The target is a C40 family peptidase from Halomonas.

Target sequence: MTPLEFAAGAIGTPFRPHGRGPDYYDCYGLVAKAYREVLGLELPDYVSEYPRFKDHDRLSEVVAGACVHDWQAVDDPQPMDAVVIYRGGRPMHIGLYLGDGQVLHIEHGIEAVAEPVTAFRIEGFYRPRKARPCA

Starting binder sequence: MKFIVEAKNLEELKKAIKSKNKTLLALFLAYYLKSGKEEPATDFDVSKDGDEVHLYFKRGGKNYVASFYITEDGRVAFTVNEV

Here is the predicted structure of the unmutated complex.
Amino acid sequence: MTPLEFAAGAIGTPFRPHGRGPDYYDCYGLVAKAYREVLGLELPDYVSEYPRFKDHDRLSEVVAGACVHDWQAVDDPQPMDAVVIYRGGRPMHIGLYLGDGQVLHIEHGIEAVAEPVTAFRIEGFYRPRKARPCA
Amino acid sequence: MKFIVEAKNLEELKKAIKSKNKTLLALFLAYYLKSGKEEPATDFDVSKDGDEVHLYFKRGGKNYVASFYITEDGRVAFTVNEV
């Protein structure tokens, strides 16, 4: 399955907090499902709104053995890279880069949709360094 | 079946047609159909034939083509046909 094929099947799926698909997604659940279906990789199952890819405070306190420090910031985004997006001045939202300047994402109040990178205030693009078991 | 596009992103769709951008055309089609998870579109391929751009795809075990063009009055039209 390609990133584009995943996106084509996901577009129009409604939002639900803690949604992990296929019937509902939240922002992280959509990205995690894509990693499973396209790459065969398991991402950590966070109970919070989204993982903090470079946050050193909250995630370290909550989760033993599951850590987003395995993500590498990248300057030249490629399909499947995670896109961290500002909401209300904080990097609280995540999407999936599809290539060609397009980001697949979902959040409260919308269905899953692809939008151009220019529609967002992007904090950064991130790629897994190494997958490891989640506790 | 023929559809006329009047979206606010019309200029981006025209650029995608002119450049044969498979990613943008496939994403537009998926958004328009909104039935992907039961019958997801797969096997996307794009070609250009004169003023028309063709997006080939498979869905529900059948082969389809979405044919996109820019109308004389500056809108975008497309058709979806089984092949």

Every structure here is a prediction, and every statement about binding is inferred from those structures rather than measured.

The first round tries Glu12Asn in the binder's first helix, where the glutamate has no steady contact with the target. Computed binding goes down from the starting design, our initial reference. The variant has no reliable bound position, and the contacts do not explain why.

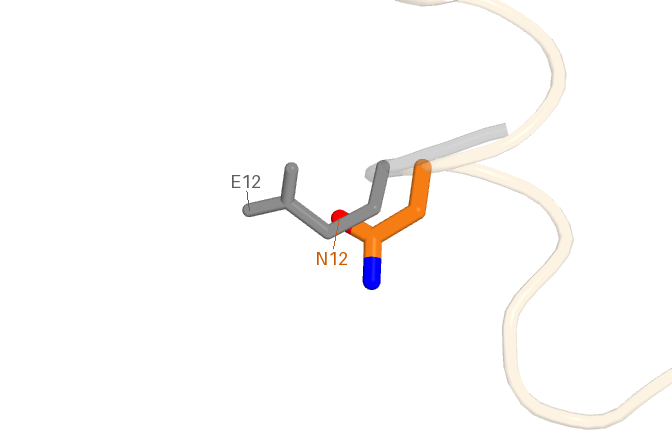
Glu12Asn, with no target residue near enough to draw; close-ups show old side chains in gray, new ones in orange and target residues in blue. Only one of the repeated predictions is pictured each time, with dashes for its possible hydrogen bonds; the text counts only contacts that most of the models share.

Next comes Leu27Phe/Ala30Tyr/Lys37Trp. In the second helix, Leu27 lies against target Leu4, Leu98, Gln102 and Ala114, and Ala30 against target Ala8; Lys37, in the following loop, makes a backbone hydrogen bond to target Gly9 and a salt bridge to target Asp23. The set is predicted to impair binding severely, leaving no dependable docking. Three aromatic rings may be too bulky here, though their effects cannot be separated.

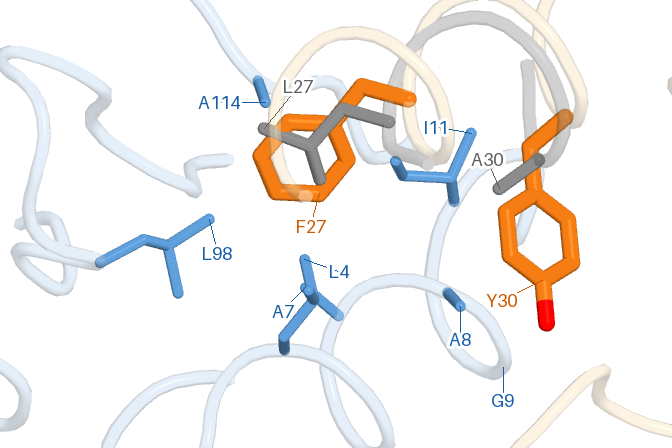
Leu27Phe and Ala30Tyr, overlaid on the reference pose, near target Leu4, Ala8, Leu98 and Ala114.

Ala26Met lengthens a second-helix residue that rests on target Leu4. Computed binding falls. The binder's placement becomes uncertain, suggesting that there is little room beyond a methyl group.

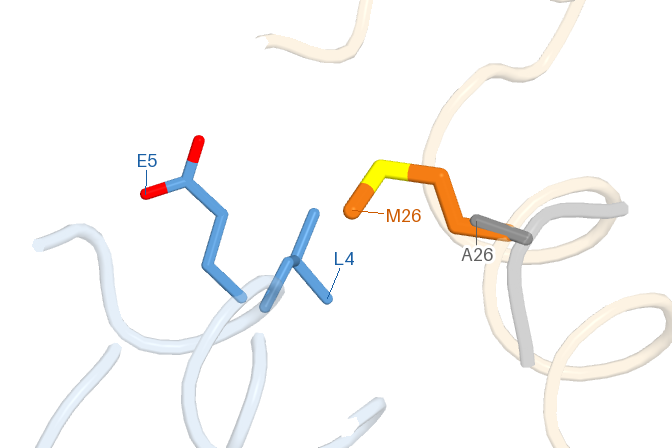
Ala26Met beside target Leu4 and Glu5.

Gly36Ser/Lys37Glu alters the helix-end glycine, which grazes target Gly9, and the lysine that bonds to target Gly9 and Asp23. Predicted binding is about the same, and the reference stays. Neither new residue holds a contact, but Tyr31 gains a hydrogen bond to the backbone of target Ala114, and Pro40 meets target Gly9. Either the salt bridge matters little or these gains offset it.

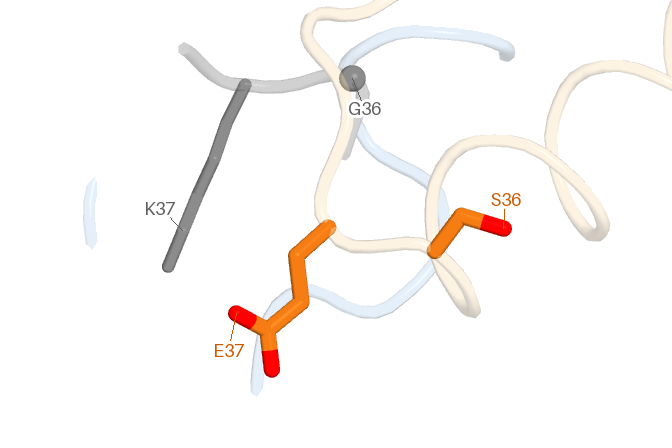
Gly36Ser/Lys37Glu, with the old binder overlaid on the new pose and no target residue within drawing range.

Ala30Met/Pro40Ala replaces the alanine facing target Ala8 and a loop proline that brushes target Gly9. Computed binding drops sharply, and no convincing complex forms. Crowding at position 30 would fit both this and the earlier tyrosine, but a loosened loop could also contribute.

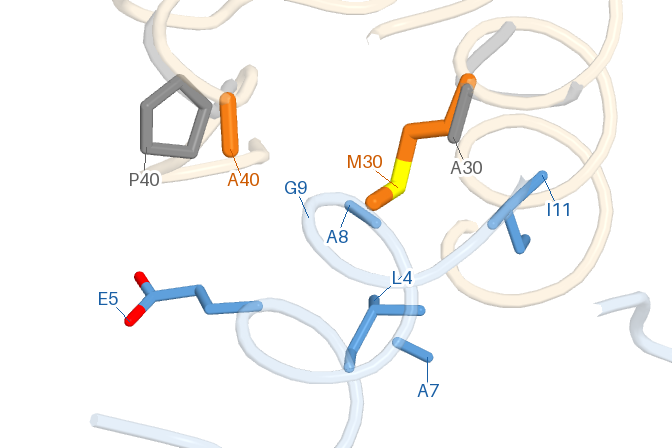
Ala30Met/Pro40Ala, overlaid on the reference pose, near target Ala8, Gly9 and Ile11.

Leu27Met/Lys34Arg pairs the leucine on the target's Leu4 and Leu98 patch with a second-helix lysine that only skims target Glu111. Together they are predicted to impair binding. The pose is too uncertain to show which conservative replacement is responsible.

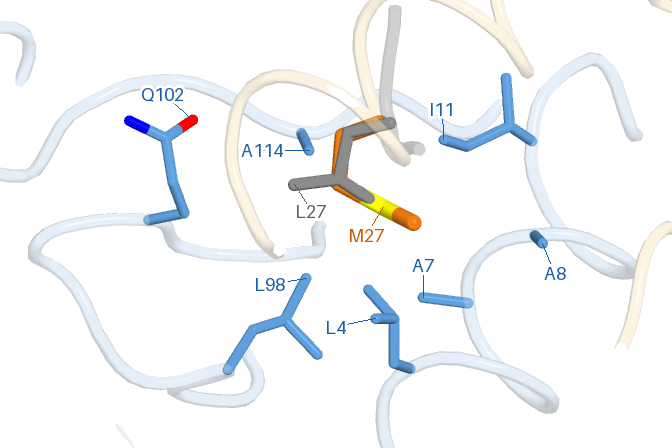
Leu27Met near target Leu4, Leu98, Gln102 and Ala114.

Tyr31Met exchanges a second-helix ring that leans on target Ile11. Computed binding holds level, so the tyrosine stays. Methionine reaches target Ile11, Val113 and Ala114, and nonpolar bulk apparently serves as well as a ring.

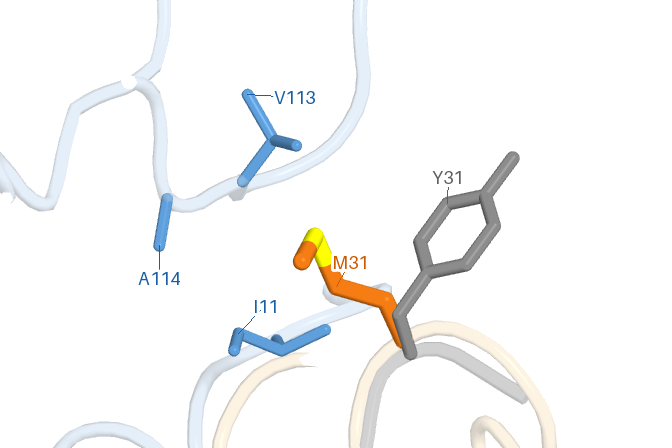
Tyr31Met with target Ile11, Val113 and Ala114.

Ala41Pro changes a loop residue in glancing contact with target Glu5 and Ala8. It is predicted to improve binding and becomes the reference. Pro41 settles on target Ala8, and Pro40 on target Gly9. Proline restricts the backbone, so it probably holds the loop in a shape that suits these small residues on the target's helix.

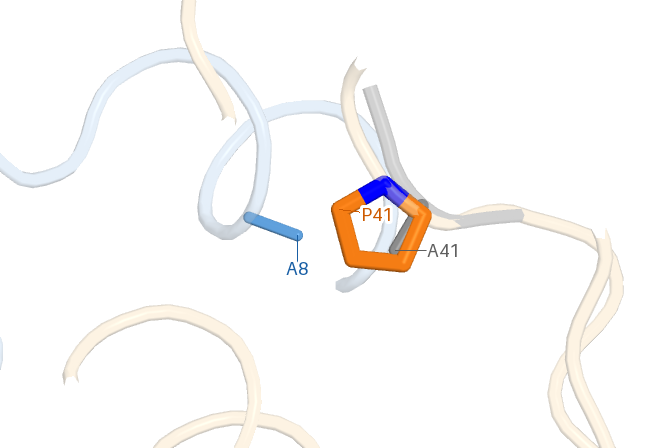
Ala41Pro beside target Ala8.

Asp43Lys reverses the charge of a loop residue whose backbone hydrogen-bonds to target Glu5, and whose carboxylate lies near that same acid. Computed binding goes down steeply, with no trustworthy pose. Charge pairing alone would suggest the opposite, so the aspartate may help to shape the loop.

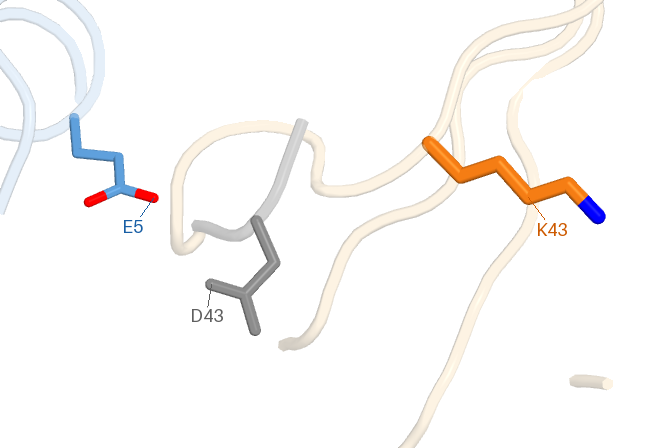
Asp43Lys, overlaid on the reference pose, by target Glu5.

Asn21Glu sits in the loop before the second helix, where the asparagine hardly reaches target Asp100. Predicted binding is essentially unchanged, and the replacement is not kept. The glutamate touches target Asp100, bringing two negative charges together, while Thr23 gains target Gln102 and Tyr31 gains target Val113 and Ala114. Added contact may balance the repulsion.

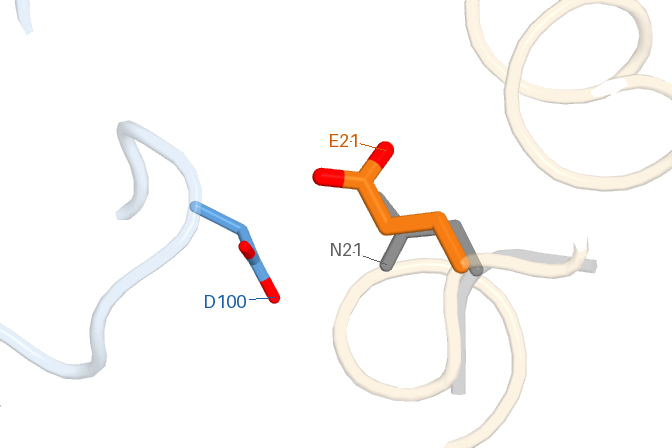
Asn21Glu next to target Asp100.

Leu24Ala/Lys37Gly shortens a second-helix leucine lying on target Gln102 and a lysine that, in the present reference, has no steady partner. Computed binding goes up, and both replacements are carried forward. Ala24 still touches target Gln102, and Gly37 has no lasting contact. Asn21 now hydrogen-bonds to the backbone of target Asp100, and Thr23 gains target Leu98 and Gln102, while Leu27 loses those two and Pro41 leaves target Ala8. The smaller side chains may let the helix reseat, though neither can be credited alone.

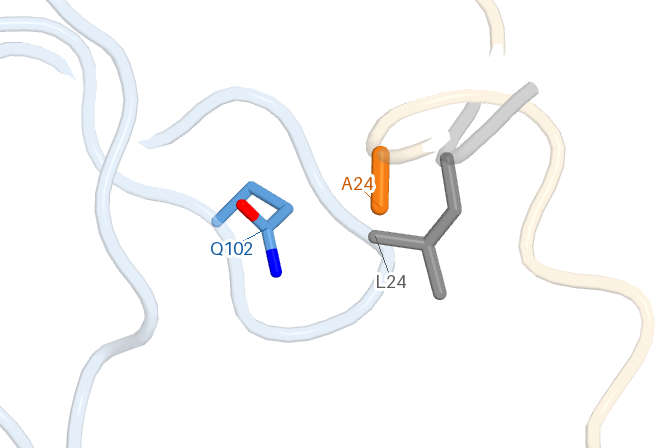
Leu24Ala against target Gln102.

In Glu12Trp/Thr23Ile/Thr42Glu, all three old residues touch the target. Glu12 now rests on target Pro116, and the loop's Thr42 on target Glu5. Thr23, early in the second helix, nestles among target Leu4, Leu98 and Gln102 and hydrogen-bonds to target Asp100. The combination is predicted to impair binding greatly. Trp12 adds a hydrogen bond to target Gln102, but Ile23 lacks the hydroxyl for target Asp100, and Glu42 puts an acid beside target Glu5. Those two costs plausibly outweigh the added contact.

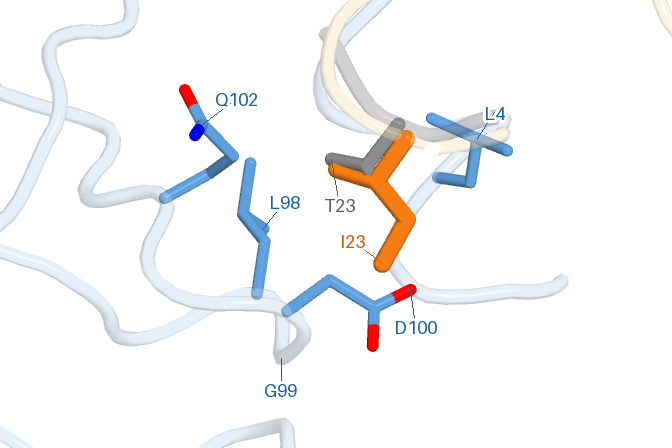
Thr23Ile among target Leu4, Leu98, Gly99, Asp100 and Gln102.

Thr23Glu/Lys34Tyr/Phe44His involves the same threonine, a lysine now hydrogen-bonded to the backbone of target Ile11, and a loop phenylalanine covering target Leu4 and Ala8. Computed binding plunges, and the binder finds no settled position. An acid facing target Asp100 and a more polar ring on a nonpolar patch are both likely liabilities.

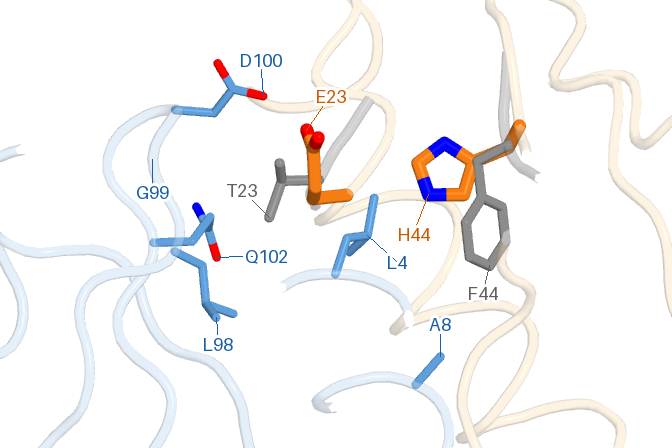
Thr23Glu and Phe44His, overlaid on the reference pose, near target Leu4, Ala8 and Asp100.

Leu27Met/Phe44Trp changes two residues that share target Leu4 and Ala8; the leucine also touches target Ala7, Ile11 and Ala114. The pair lowers computed binding. Met27 adds target Leu98, and Trp44 keeps the phenylalanine's partners, but Asp43 loses its backbone hydrogen bond to target Glu5. The larger ring may displace the loop.

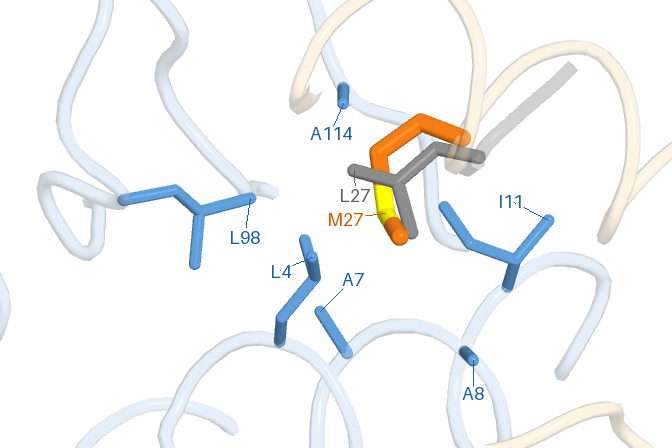
Leu27Met with target Leu4, Ala7, Ala8, Ile11, Leu98 and Ala114.

Tyr31Gln puts an amide in place of the ring, which now spans target Ile11 and Gly12. This is predicted to impair binding. Glutamine keeps only target Ile11, and Leu27 shifts from target Ala7 and Ala8 toward Leu98 and Gln102. Since methionine was tolerated, nonpolar character seems to be what counts at 31.

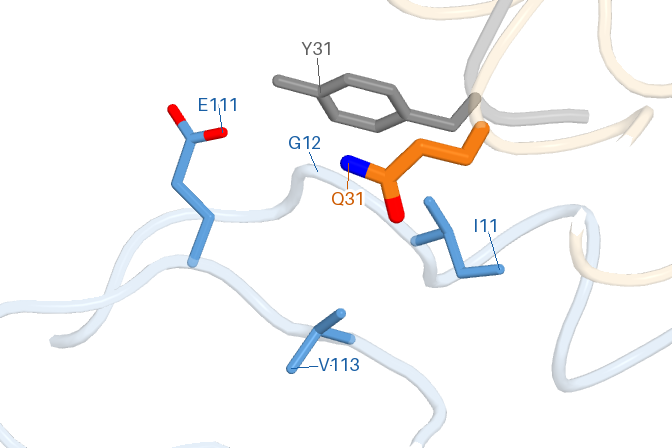
Tyr31Gln near target Ile11, Gly12, Glu111 and Val113.

Thr23Leu/Pro40Thr/Thr42Asn replaces residues contacting target Asp100, Gly9 and Glu5, respectively. Computed binding ends up far lower. Leu23 fills the threonine's site without its hydroxyl, Thr40 moves to target Ala8, and Asn42 nearly loses target Glu5. Asn21 also loses its bond to target Asp100. A weakened polar anchor is a likely cause, though the loop changes may share the blame.

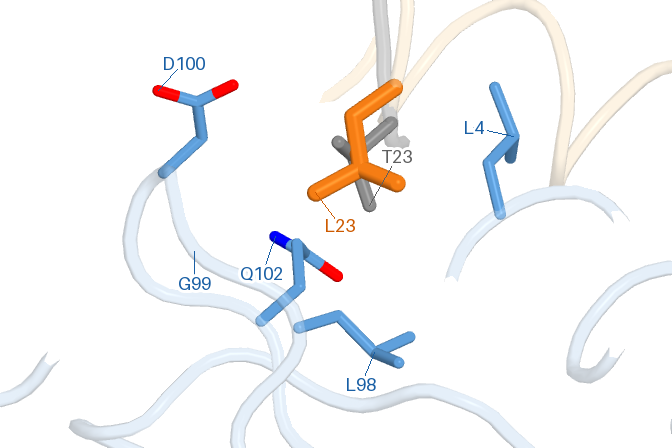
Thr23Leu among target Leu4, Leu98, Gly99, Asp100 and Gln102.

Lys8Arg/Lys14Arg/Leu27Met combines two lysines without steady target contacts, in an early loop and the first helix, with the leucine between target Leu4 and Ile11. Computed binding rises, making this the reference. The arginines find no steady partner either. Met27 keeps all the leucine's contacts and adds target Leu98, and Pro41 returns to target Ala8. A flexible methionine may fill this patch better, but it also appeared in two variants with lower predicted binding, so its contribution is unresolved.

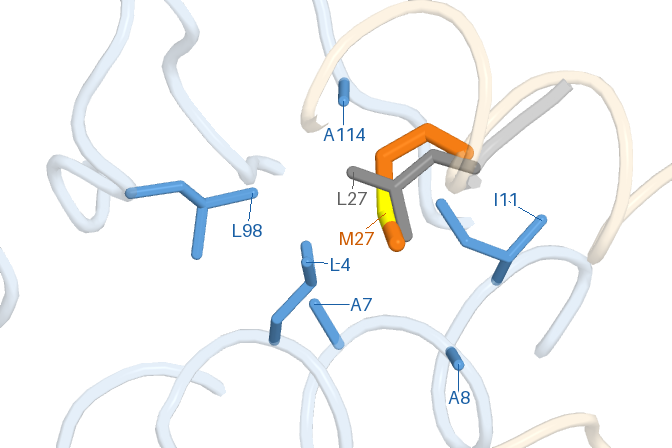
Leu27Met beside target Leu4, Ala7, Ala8, Ile11, Leu98 and Ala114.

Phe44Ala removes the ring lying over target Leu4 and Ala8. On its own, it is predicted to impair binding severely. Alanine scarcely reaches target Leu4, and a new contact between Pro40 and target Ala8 does not compensate. The ring most likely supplies important hydrophobic burial.

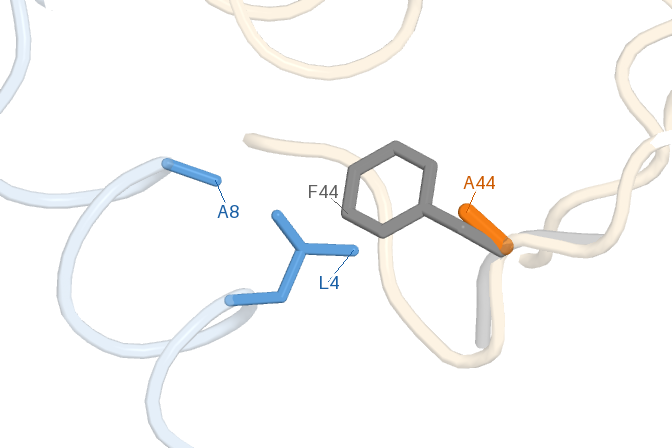
Phe44Ala facing target Leu4 and Ala8.

Asn21Asp swaps an amide, hydrogen-bonded to the backbone of target Asp100, for an acid of similar size. Computed binding falls a long way. That bond disappears, as does Thr23's backbone bond to target Asp100, and two carboxylates are left close together. Glutamate was probably tolerated earlier because there was no such bond at 21 to lose, and its longer chain has more freedom.

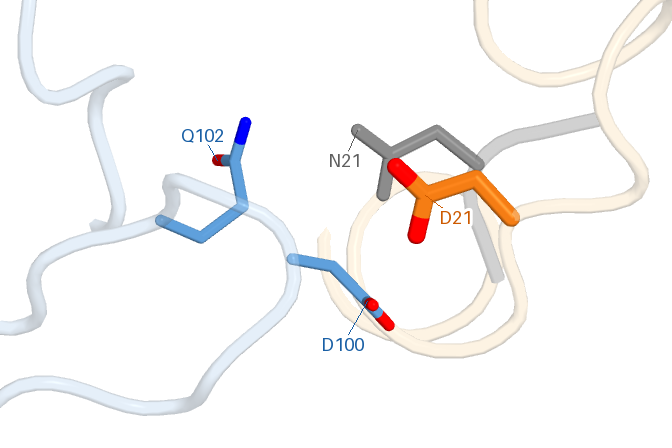
Asn21Asp near target Asp100 and Gln102.

The best design overall is therefore the starting binder with Lys8Arg/Lys14Arg/Leu24Ala/Leu27Met/Lys37Gly/Ala41Pro. Its interface is confidently modelled, and its predicted binding is far better than at the start.

Final binder sequence: MKFIVEARNLEELRKAIKSKNKTALAMFLAYYLKSGGEEPPTDFDVSKDGDEVHLYFKRGGKNYVASFYITEDGRVAFTVNEV

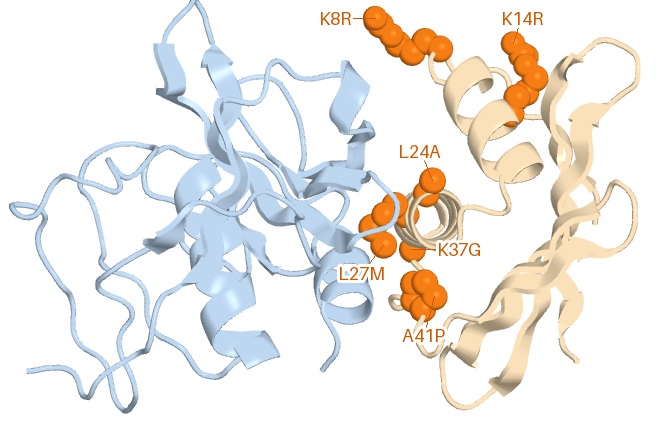
The final complex, with the target in pale blue, the binder in pale orange and the changed side chains as orange spheres.

The predictions favor a binder that covers the target's nonpolar patch of Leu4, Ala7, Ala8, Ile11, Leu98 and Ala114 while hydrogen-bonding to target Asp100. For the patch, they favor phenylalanine at binder position 44, methionine or leucine at 27, tyrosine or methionine at 31, and small alanines at 26 and probably 30. At target Asp100 they favor neutral hydrogen-bond donors, Asn21 and Thr23, although the threonine was only ever replaced alongside other residues. Ala24 and Gly37 help as a pair, Lys34 reaches the target's backbone, and the loop does best with Pro41 among the original Pro40, Thr42 and Asp43.

The things to avoid, by these predictions, are extra bulk where the helix lies close to the target, small or polar residues at 44, glutamine at 31, aspartate at 21 and loss of the hydroxyl at 23. Lysine at 43 is also disfavored, even though it offers the opposite charge to target Glu5.